# Mutational analysis of a minibinder against a helix-turn-helix protein

The target was a helix-turn-helix DNA binding domain protein.

Target sequence: MTVQDTSIESYHQIKPILPEREVQALSVLQRGGPLCNLELADILGLPINSVTPTTYRLRERGLVVESHRAKYEPTNRTVIYWRAAA

Starting binder sequence: SDAETIAEIKELKKMAKEAAEDEPALQNLVQFLEYGLENPGNASKKAIRMAKKLLKKVKKNLKKIKARQ

Predicted complex (target, then binder):
Amino acid sequence: MTVQDTSIESYHQIKPILPEREVQALSVLQRGGPLCNLELADILGLPINSVTPTTYRLRERGLVVESHRAKYEPTNRTVIYWRAAA
Amino acid sequence: SDAETIAEIKELKKMAKEAAEDEPALQNLVQFLEYGLENPGNASKKAIRMAKKLLKKVKKNLKKIKARQ
Repeated sequence: MTVQDTSIESYHQIKPILPEREVQALSVLQRGGPLCNLELADILGLPINSVTPTTYRLRERGLVVESHRAKYEPTNRTVIYWRAAA
Repeated sequence: SDAETIAEIKELKKMAKEAAEDEPALQNLVQFLEYGLENPGNASKKAIRMAKKLLKKVKKNLKKIKARQ
């Protein structure tokens, strides 16, 4: 007879090591990158003031890299587009 | 609020110091600062002054990095 493992604690022992904002931004880039900071802010419903530190920290951690630089049409400025590193 | 804006600029200043030799990190900050100064909204004179000072410092660092390339 096999004893069934019902350890709910196993599912909750793995916690995110990133702040929620970084998890959300990384997830968006994994699904639909490359994106610039203003596009991320729009998708996440966050002010740009929050997004710039978020992409900085994700890049510092090695989870996000620069994909390319291109003109972001609404501002007519050349900006960095980020992609998930993996 | 103005206090939140000033705190955010102080955080960016800390990042700029940490990233003194990191061109993409400094460029990320320049893009934010230039956008904010063109779209200042209700930012206080203090916040605008802090952002302008930081932008000048970051651009100076970028110029040094480019000169070494």

All structures were modelled, and every effect on binding is a prediction rather than a measurement.

## 1. Gln27 to Gly and Glu34 to Phe

Mutating Gln27 to Gly and Glu34 to Phe, both in binder helix 2, was computed to be highly unfavorable relative to the starting design. Gln27 had rested against target Ile80, and Glu34 had formed a salt bridge with target Arg77. The mutant could not be placed reliably on the target, and the two effects could not be separated. The starting design remained the incumbent.

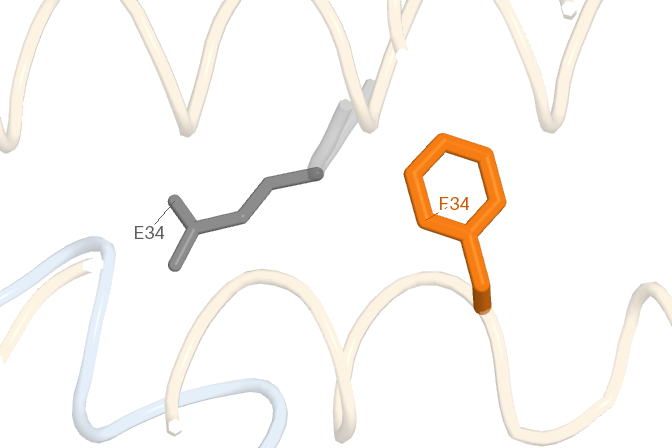
Glu34 to Phe, with the old binder overlaid on the new pose, the old side chain gray and the new one orange; target residues, blue in close-ups, are too distant to appear here. Throughout, dashed lines are the polar contacts of just the one model drawn; a bond that most other predictions lack is treated as absent in the text.

## 2. Pro24 to Trp and Asn28 to Trp

A second helix 2 pair, Pro24 to Trp and Asn28 to Trp, ranked far lower than the incumbent. Pro24 had lain against target Arg59, while Asn28 had hydrogen-bonded to target Asn37 and Thr55 and touched target Trp82. No dependable binding mode emerged, perhaps because the bulky rings did not fit or because those bonds could no longer form.

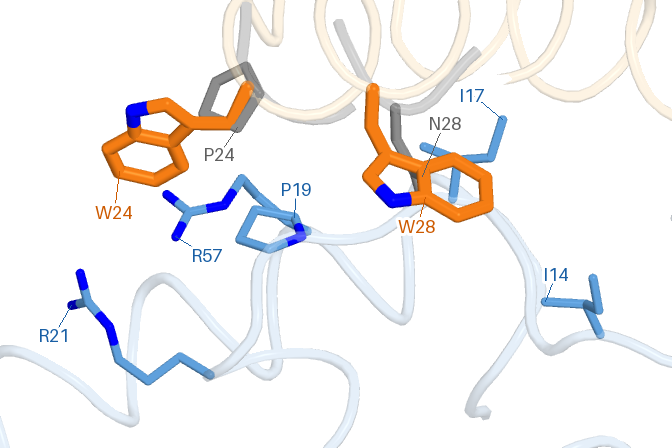
Pro24 to Trp and Asn28 to Trp, with the old binder overlaid on the new pose near target Ile14, Ile17, Pro19, Arg21 and Arg57.

## 3. Gln31 to Met

With Gln31 to Met in helix 2, the modelled interface deteriorated sharply. Methionine preserved the packing against target Val79 but could not reproduce the hydrogen bond to the backbone of target Ile80. Other contacts also disappeared: the backbone hydrogen bond from binder Met15 to target Tyr56, the packing of binder Pro24 against target Arg59, and the bond from binder Asn28 to target Asn37. A polar tip at position 31 may therefore help seat the whole binder.

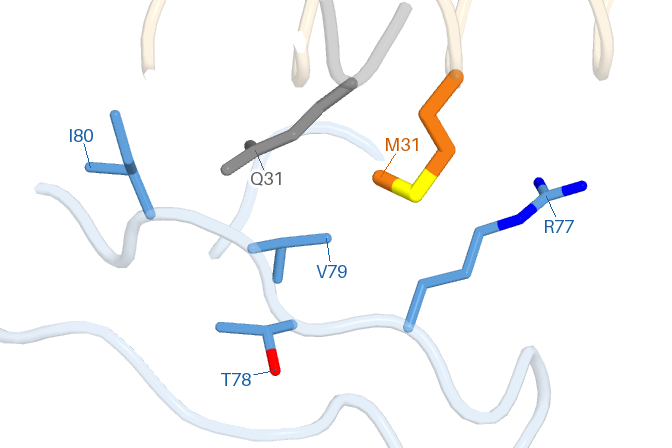
Gln31 to Met beside target Arg77, Thr78, Val79 and Ile80.

## 4. Pro24 to Thr

Pro24 to Thr, near the start of helix 2, was superior by the score. Threonine kept proline's contact with target Arg59, added packing against target Glu66 and Trp82, and hydrogen-bonded to that glutamate. Binder Gln27 also gained a contact with target Arg69. A compact side chain with a hydroxyl probably suited this site because it could donate a bond to the carboxylate, which proline cannot. The mutant became the incumbent.

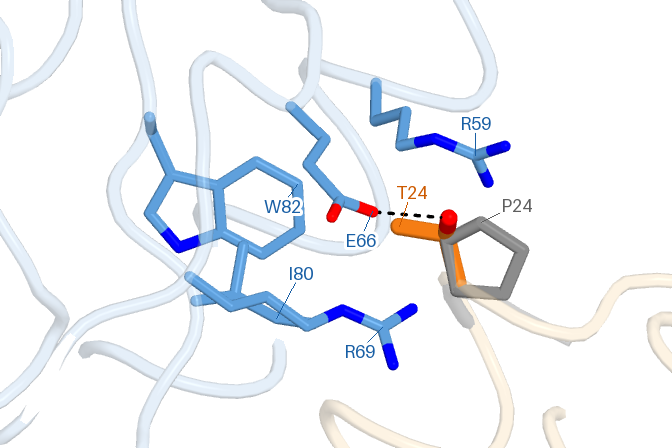
Pro24 to Thr among target Arg59, Glu66, Arg69, Ile80 and Trp82.

## 5. Glu34 to Phe

Tried alone, Glu34 to Phe ranked about level with the incumbent and was not kept. The salt bridge with target Arg77 gave way to packing against the same residue. Aromatic rings can associate well with arginine, so one interaction plausibly compensated for the other.

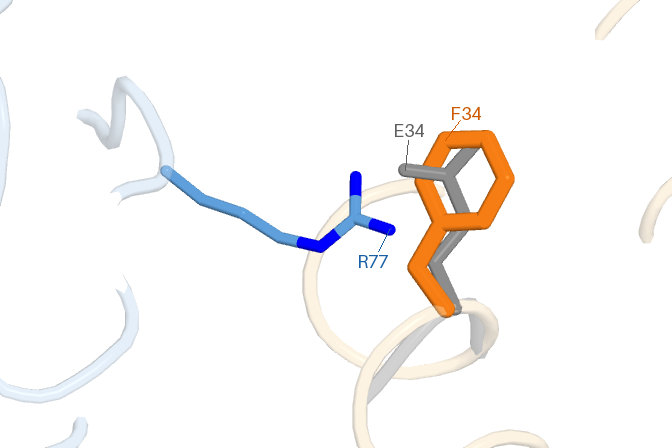
Glu34 to Phe next to target Arg77.

## 6. Leu29 to Asn

Leu29 to Asn in helix 2 proved greatly inferior by the score. Leucine had only grazed target Thr52, yet the mutant's position on the target became uncertain. So marginal a contact does not explain the result. Leucine may instead have supported the binder's own fold, a role ill suited to polar asparagine with its low helix propensity.

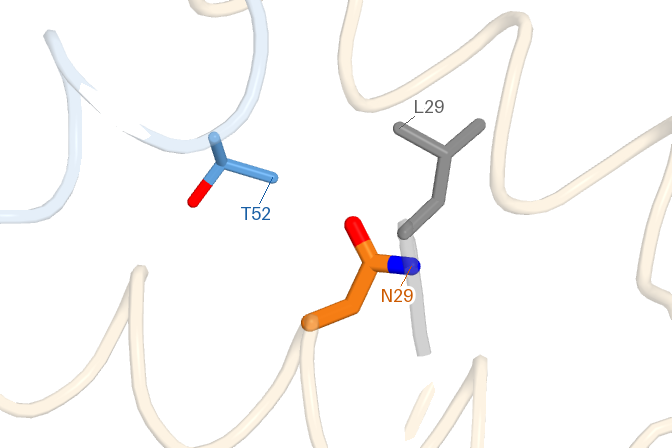
Leu29 to Asn near target Thr52.

## 7. Asp22 to Trp and Asn28 to Ser

Combining Asp22 to Trp, in the loop before helix 2, with Asn28 to Ser was computed to be strongly unfavorable. Asp22 had been salt-bridged to target Arg59, and Asn28 had bonded to target Asn37 and Thr55. No trustworthy complex was obtained. Tryptophan lacks the charge and serine the reach of the original residue, so either could have contributed.

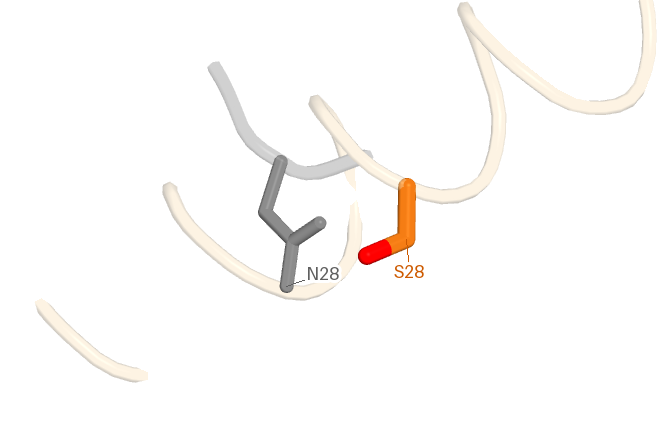
Asn28 to Ser, with the old binder overlaid on the new pose and no target residue near enough to draw.

## 8. Asn28 to His and Phe32 to Met

The design carrying Asn28 to His and Phe32 to Met, a turn apart on helix 2, ranked much lower. His28 bonded to target Asn37 and lay against target Ile80 and Trp82, but missed the bond to target Thr55. Met32 retained phenylalanine's contacts with target Ile48 and Thr52, though not with Asn49.

In helix 1, binder Leu12 gained packing against target Asn49, Thr52 and Pro53, while hydrogen bonds were lost from binder Glu8 to target Asn49 and from binder Met15 and Glu18 to target Tyr56. This suggested a shift of the binder, attributable to neither mutation individually.

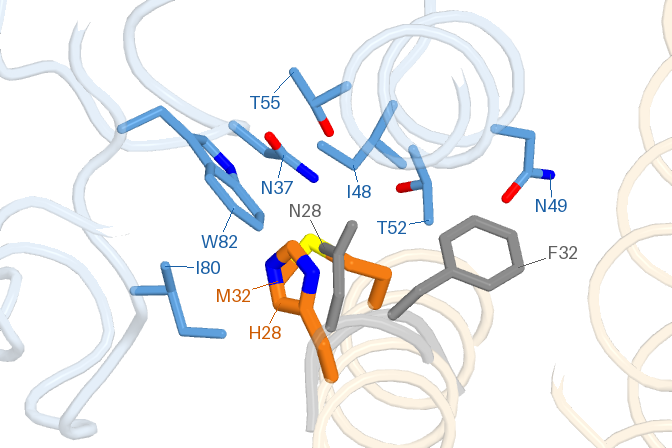
Asn28 to His and Phe32 to Met with target Asn37, Ile48, Asn49, Thr52, Thr55, Ile80 and Trp82.

## 9. Met15 to Leu

Met15 to Leu in helix 1 made the modelled interface deteriorate severely. Like methionine, leucine packed against target Pro53 and Tyr56 and made a backbone hydrogen bond to the tyrosine; only the contact with target Arg57 was missing. That difference hardly accounts for so large an effect, although branched leucine may fit this surface less well than long, flexible methionine.

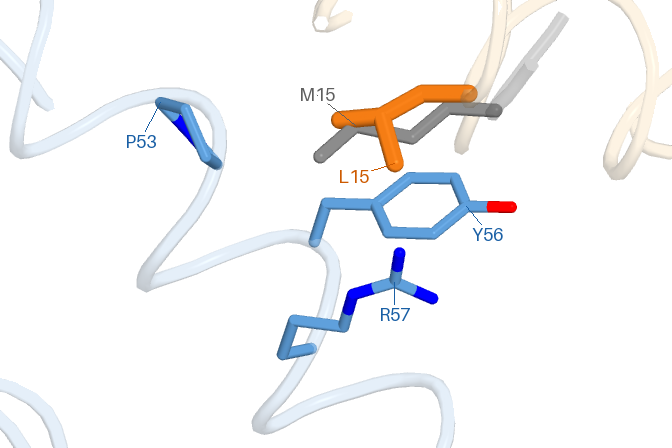
Met15 to Leu against target Pro53, Tyr56 and Arg57.

## 10. Asp22 to Met and Asn28 to Met

Together, Asp22 to Met and Asn28 to Met were far inferior by the score. The arrangement of the complex was too uncertain to assign new contacts. Nonpolar methionine presumably could replace neither the loop's salt bridge to target Arg59 nor the hydrogen bonds to target Asn37 and Thr55, but each mutation's share was unresolved.

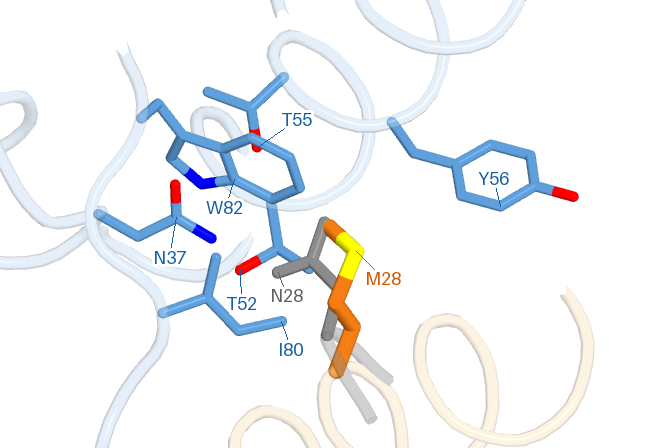
Asn28 to Met with target Asn37, Thr52, Thr55, Tyr56, Ile80 and Trp82.

## 11. Asn28 to Leu

On its own, Asn28 to Leu was computed to be unfavorable. Leucine sat against target Ile80 and Trp82 without bonding to target Asn37 or Thr55. Helix 1 again exchanged hydrogen bonds for packing: binder Glu8 met target Pro47 and binder Leu12 met target Asn49 and Thr52, while bonds to target Asn49 and Tyr56 vanished. Because leucine resembles asparagine in shape, the missing amide was the likely cause.

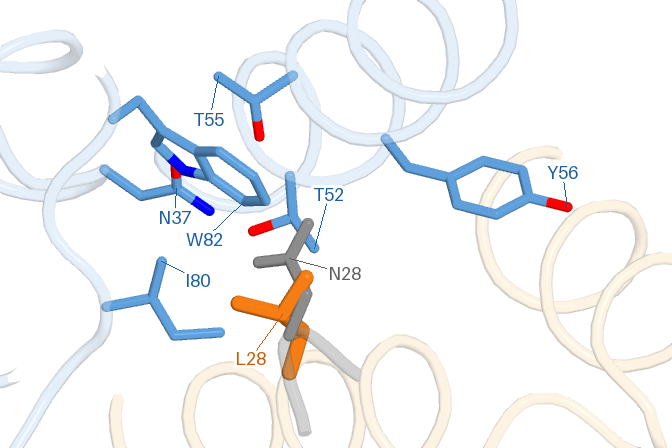
Asn28 to Leu among target Asn37, Thr52, Thr55, Tyr56, Ile80 and Trp82.

## 12. Glu8 to Gln and Gln31 to Glu

When Glu8 to Gln in helix 1 accompanied Gln31 to Glu in helix 2, the modelled interface improved. Gln8 kept the packing and hydrogen bond with target Asn49 and added a bond to its backbone, perhaps because an amide can both donate and accept. Glu31 stopped packing against target Ile80 but still touched target Val79 and, unlike methionine in round 3, retained the bond to the Ile80 backbone. Neither mutation was tested alone, so the credit belonged to the pair. Both joined Thr24 in the new incumbent.

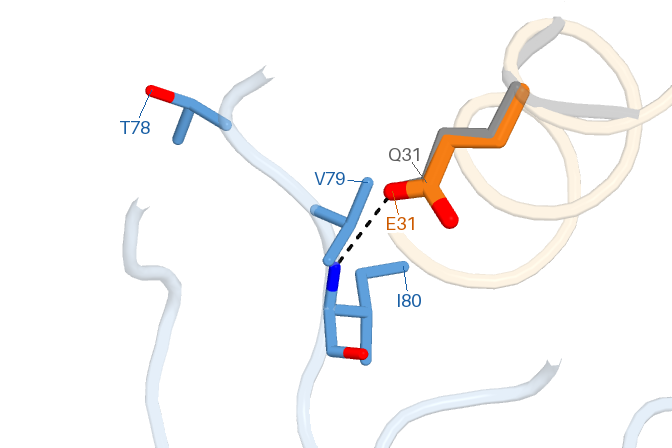
Gln31 to Glu beside target Thr78, Val79 and Ile80.

## 13. Asn28 to Ser

As a single mutation, Asn28 to Ser ranked far lower than the new incumbent. Serine merely brushed target Asn37, Thr52, Ile80 and Trp82 and made none of asparagine's hydrogen bonds. Binder Met15 lost its backbone bond to target Tyr56, binder Ala19 its packing against that tyrosine, and binder Glu18 its salt bridge with target Arg57. Polarity without sufficient length was apparently inadequate here.

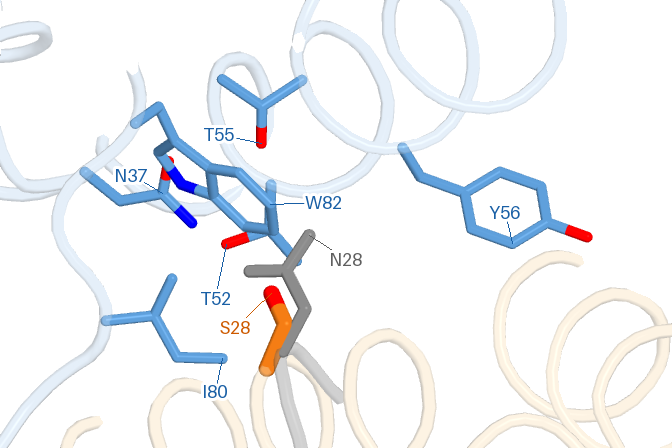
Asn28 to Ser facing target Asn37, Thr52, Thr55, Tyr56, Ile80 and Trp82.

## 14. Asn28 to Ser and Lys59 to Leu

Asn28 to Ser with Lys59 to Leu, in binder helix 3, was inferior by the score. Ser28 again made only glancing contacts. Binder Gln8 lost its bond to the backbone of target Asn49, and binder Met15 and Ala19 lost the same interactions with target Tyr56 as before. The penalty was milder than for serine alone, a difference that position 59 did not readily explain, since neither lysine nor leucine there engaged the target consistently.

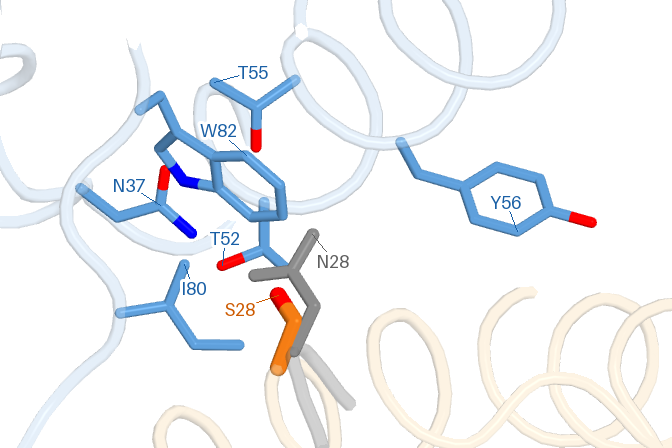
Asn28 to Ser in the double mutant, with target Asn37, Thr52, Thr55, Tyr56, Ile80 and Trp82.

## 15. Lys13 to Ala

Lys13 to Ala in helix 1 was computed to be essentially neutral, and the incumbent was retained. Neither side chain made lasting contact with the target, consistent with a position outside the interface.

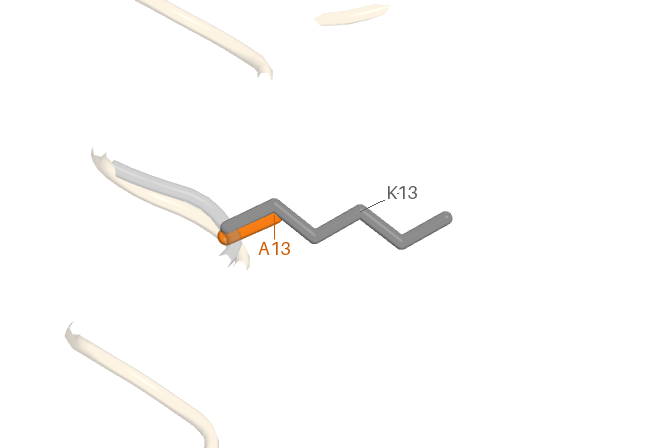
Lys13 to Ala, with no target residue close enough to show.

## 16. Glu23 to Asp

The mutation Glu23 to Asp, at the start of helix 2, ranked lower. Both acids formed a salt bridge with target Arg69, but in the mutant, binder Gln8 lost a hydrogen bond to target Asn49. Maintaining the bridge with a shorter side chain may have displaced the binder slightly, though the contacts did not establish this.

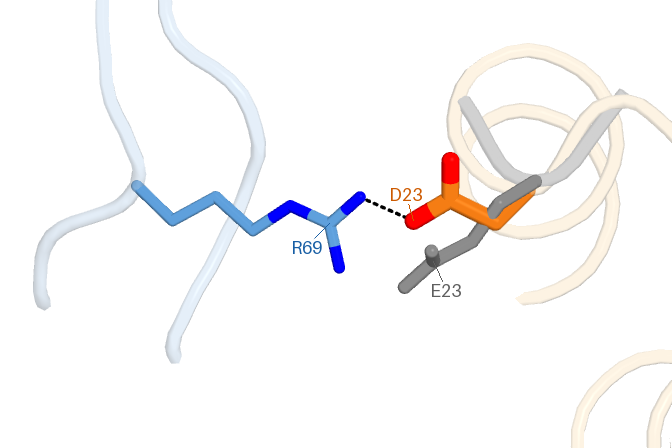
Glu23 to Asp opposite target Arg69.

## 17. Gln27 to Gly

With Gln27 to Gly alone, the modelled interface deteriorated drastically. Glutamine had packed against target Arg69 and Ile80, whereas the mutant had no reliable placement. Glycine removes the side chain and tends to destabilize helices, and either effect could have mattered. As Glu34 to Phe had been neutral, glycine probably also explained round 1, although the parent designs differed.

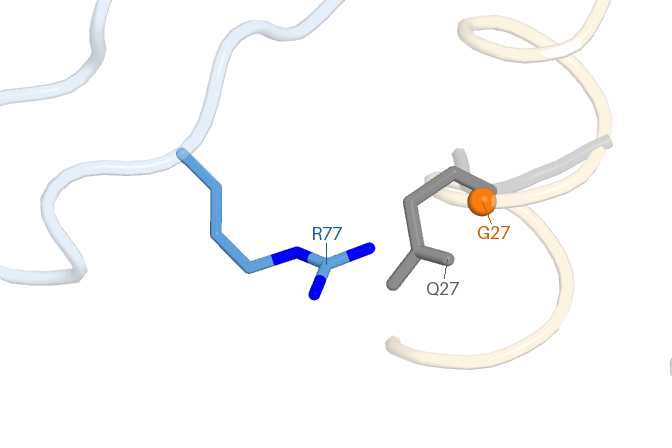
Gln27 to Gly, with the old binder overlaid on the new pose near target Arg77.

## The resulting design and the target's preferences

The best design was that of round 12, which carried Pro24 to Thr, Glu8 to Gln and Gln31 to Glu. It ranked far higher than the start, and its interface was predicted with confidence.

Final binder sequence: SDAETIAQIKELKKMAKEAAEDETALQNLVEFLEYGLENPGNASKKAIRMAKKLLKKVKKNLKKIKARQ

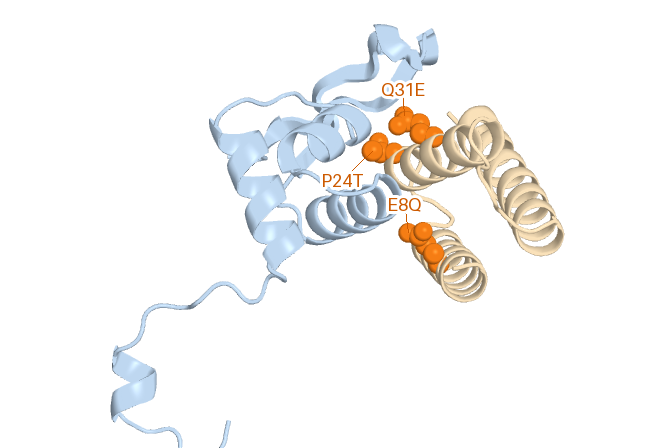
The whole final complex, with the target pale blue, the binder pale orange and the side chains that differ from the start as orange spheres.

The predictions favored well-placed polar side chains along binder helix 2. The clearest case was Asn28, whose amide reached target Asn37 and Thr55; every design that replaced it ranked lower. Position 24 was best served by a small hydrogen-bond donor facing target Glu66, and position 31 by an acceptor for the backbone of target Ile80. Glutamine was preferred to glycine at 27, and glutamate to aspartate at 23.

On helix 1, the favored design placed Met15 against target Pro53 and Tyr56, and Gln8 against target Asn49. Binder Phe32 and Tyr35 covered the patch around target Ile48, while binder acids at 11, 18, 22, 23, 34 and 38 paired with target Arg57, Arg59, Arg69 and Arg77. Most of these aromatic and acidic positions were not tested individually, and position 34 tolerated phenylalanine.

The predictions argued against trading hydrogen bonds for nonpolar packing at binder positions 28 and 31, and against glycine at 27 or asparagine at 29. Even conservative mutations at 15 and 23 were computed to weaken binding, so side-chain length and shape appeared to matter alongside chemical class.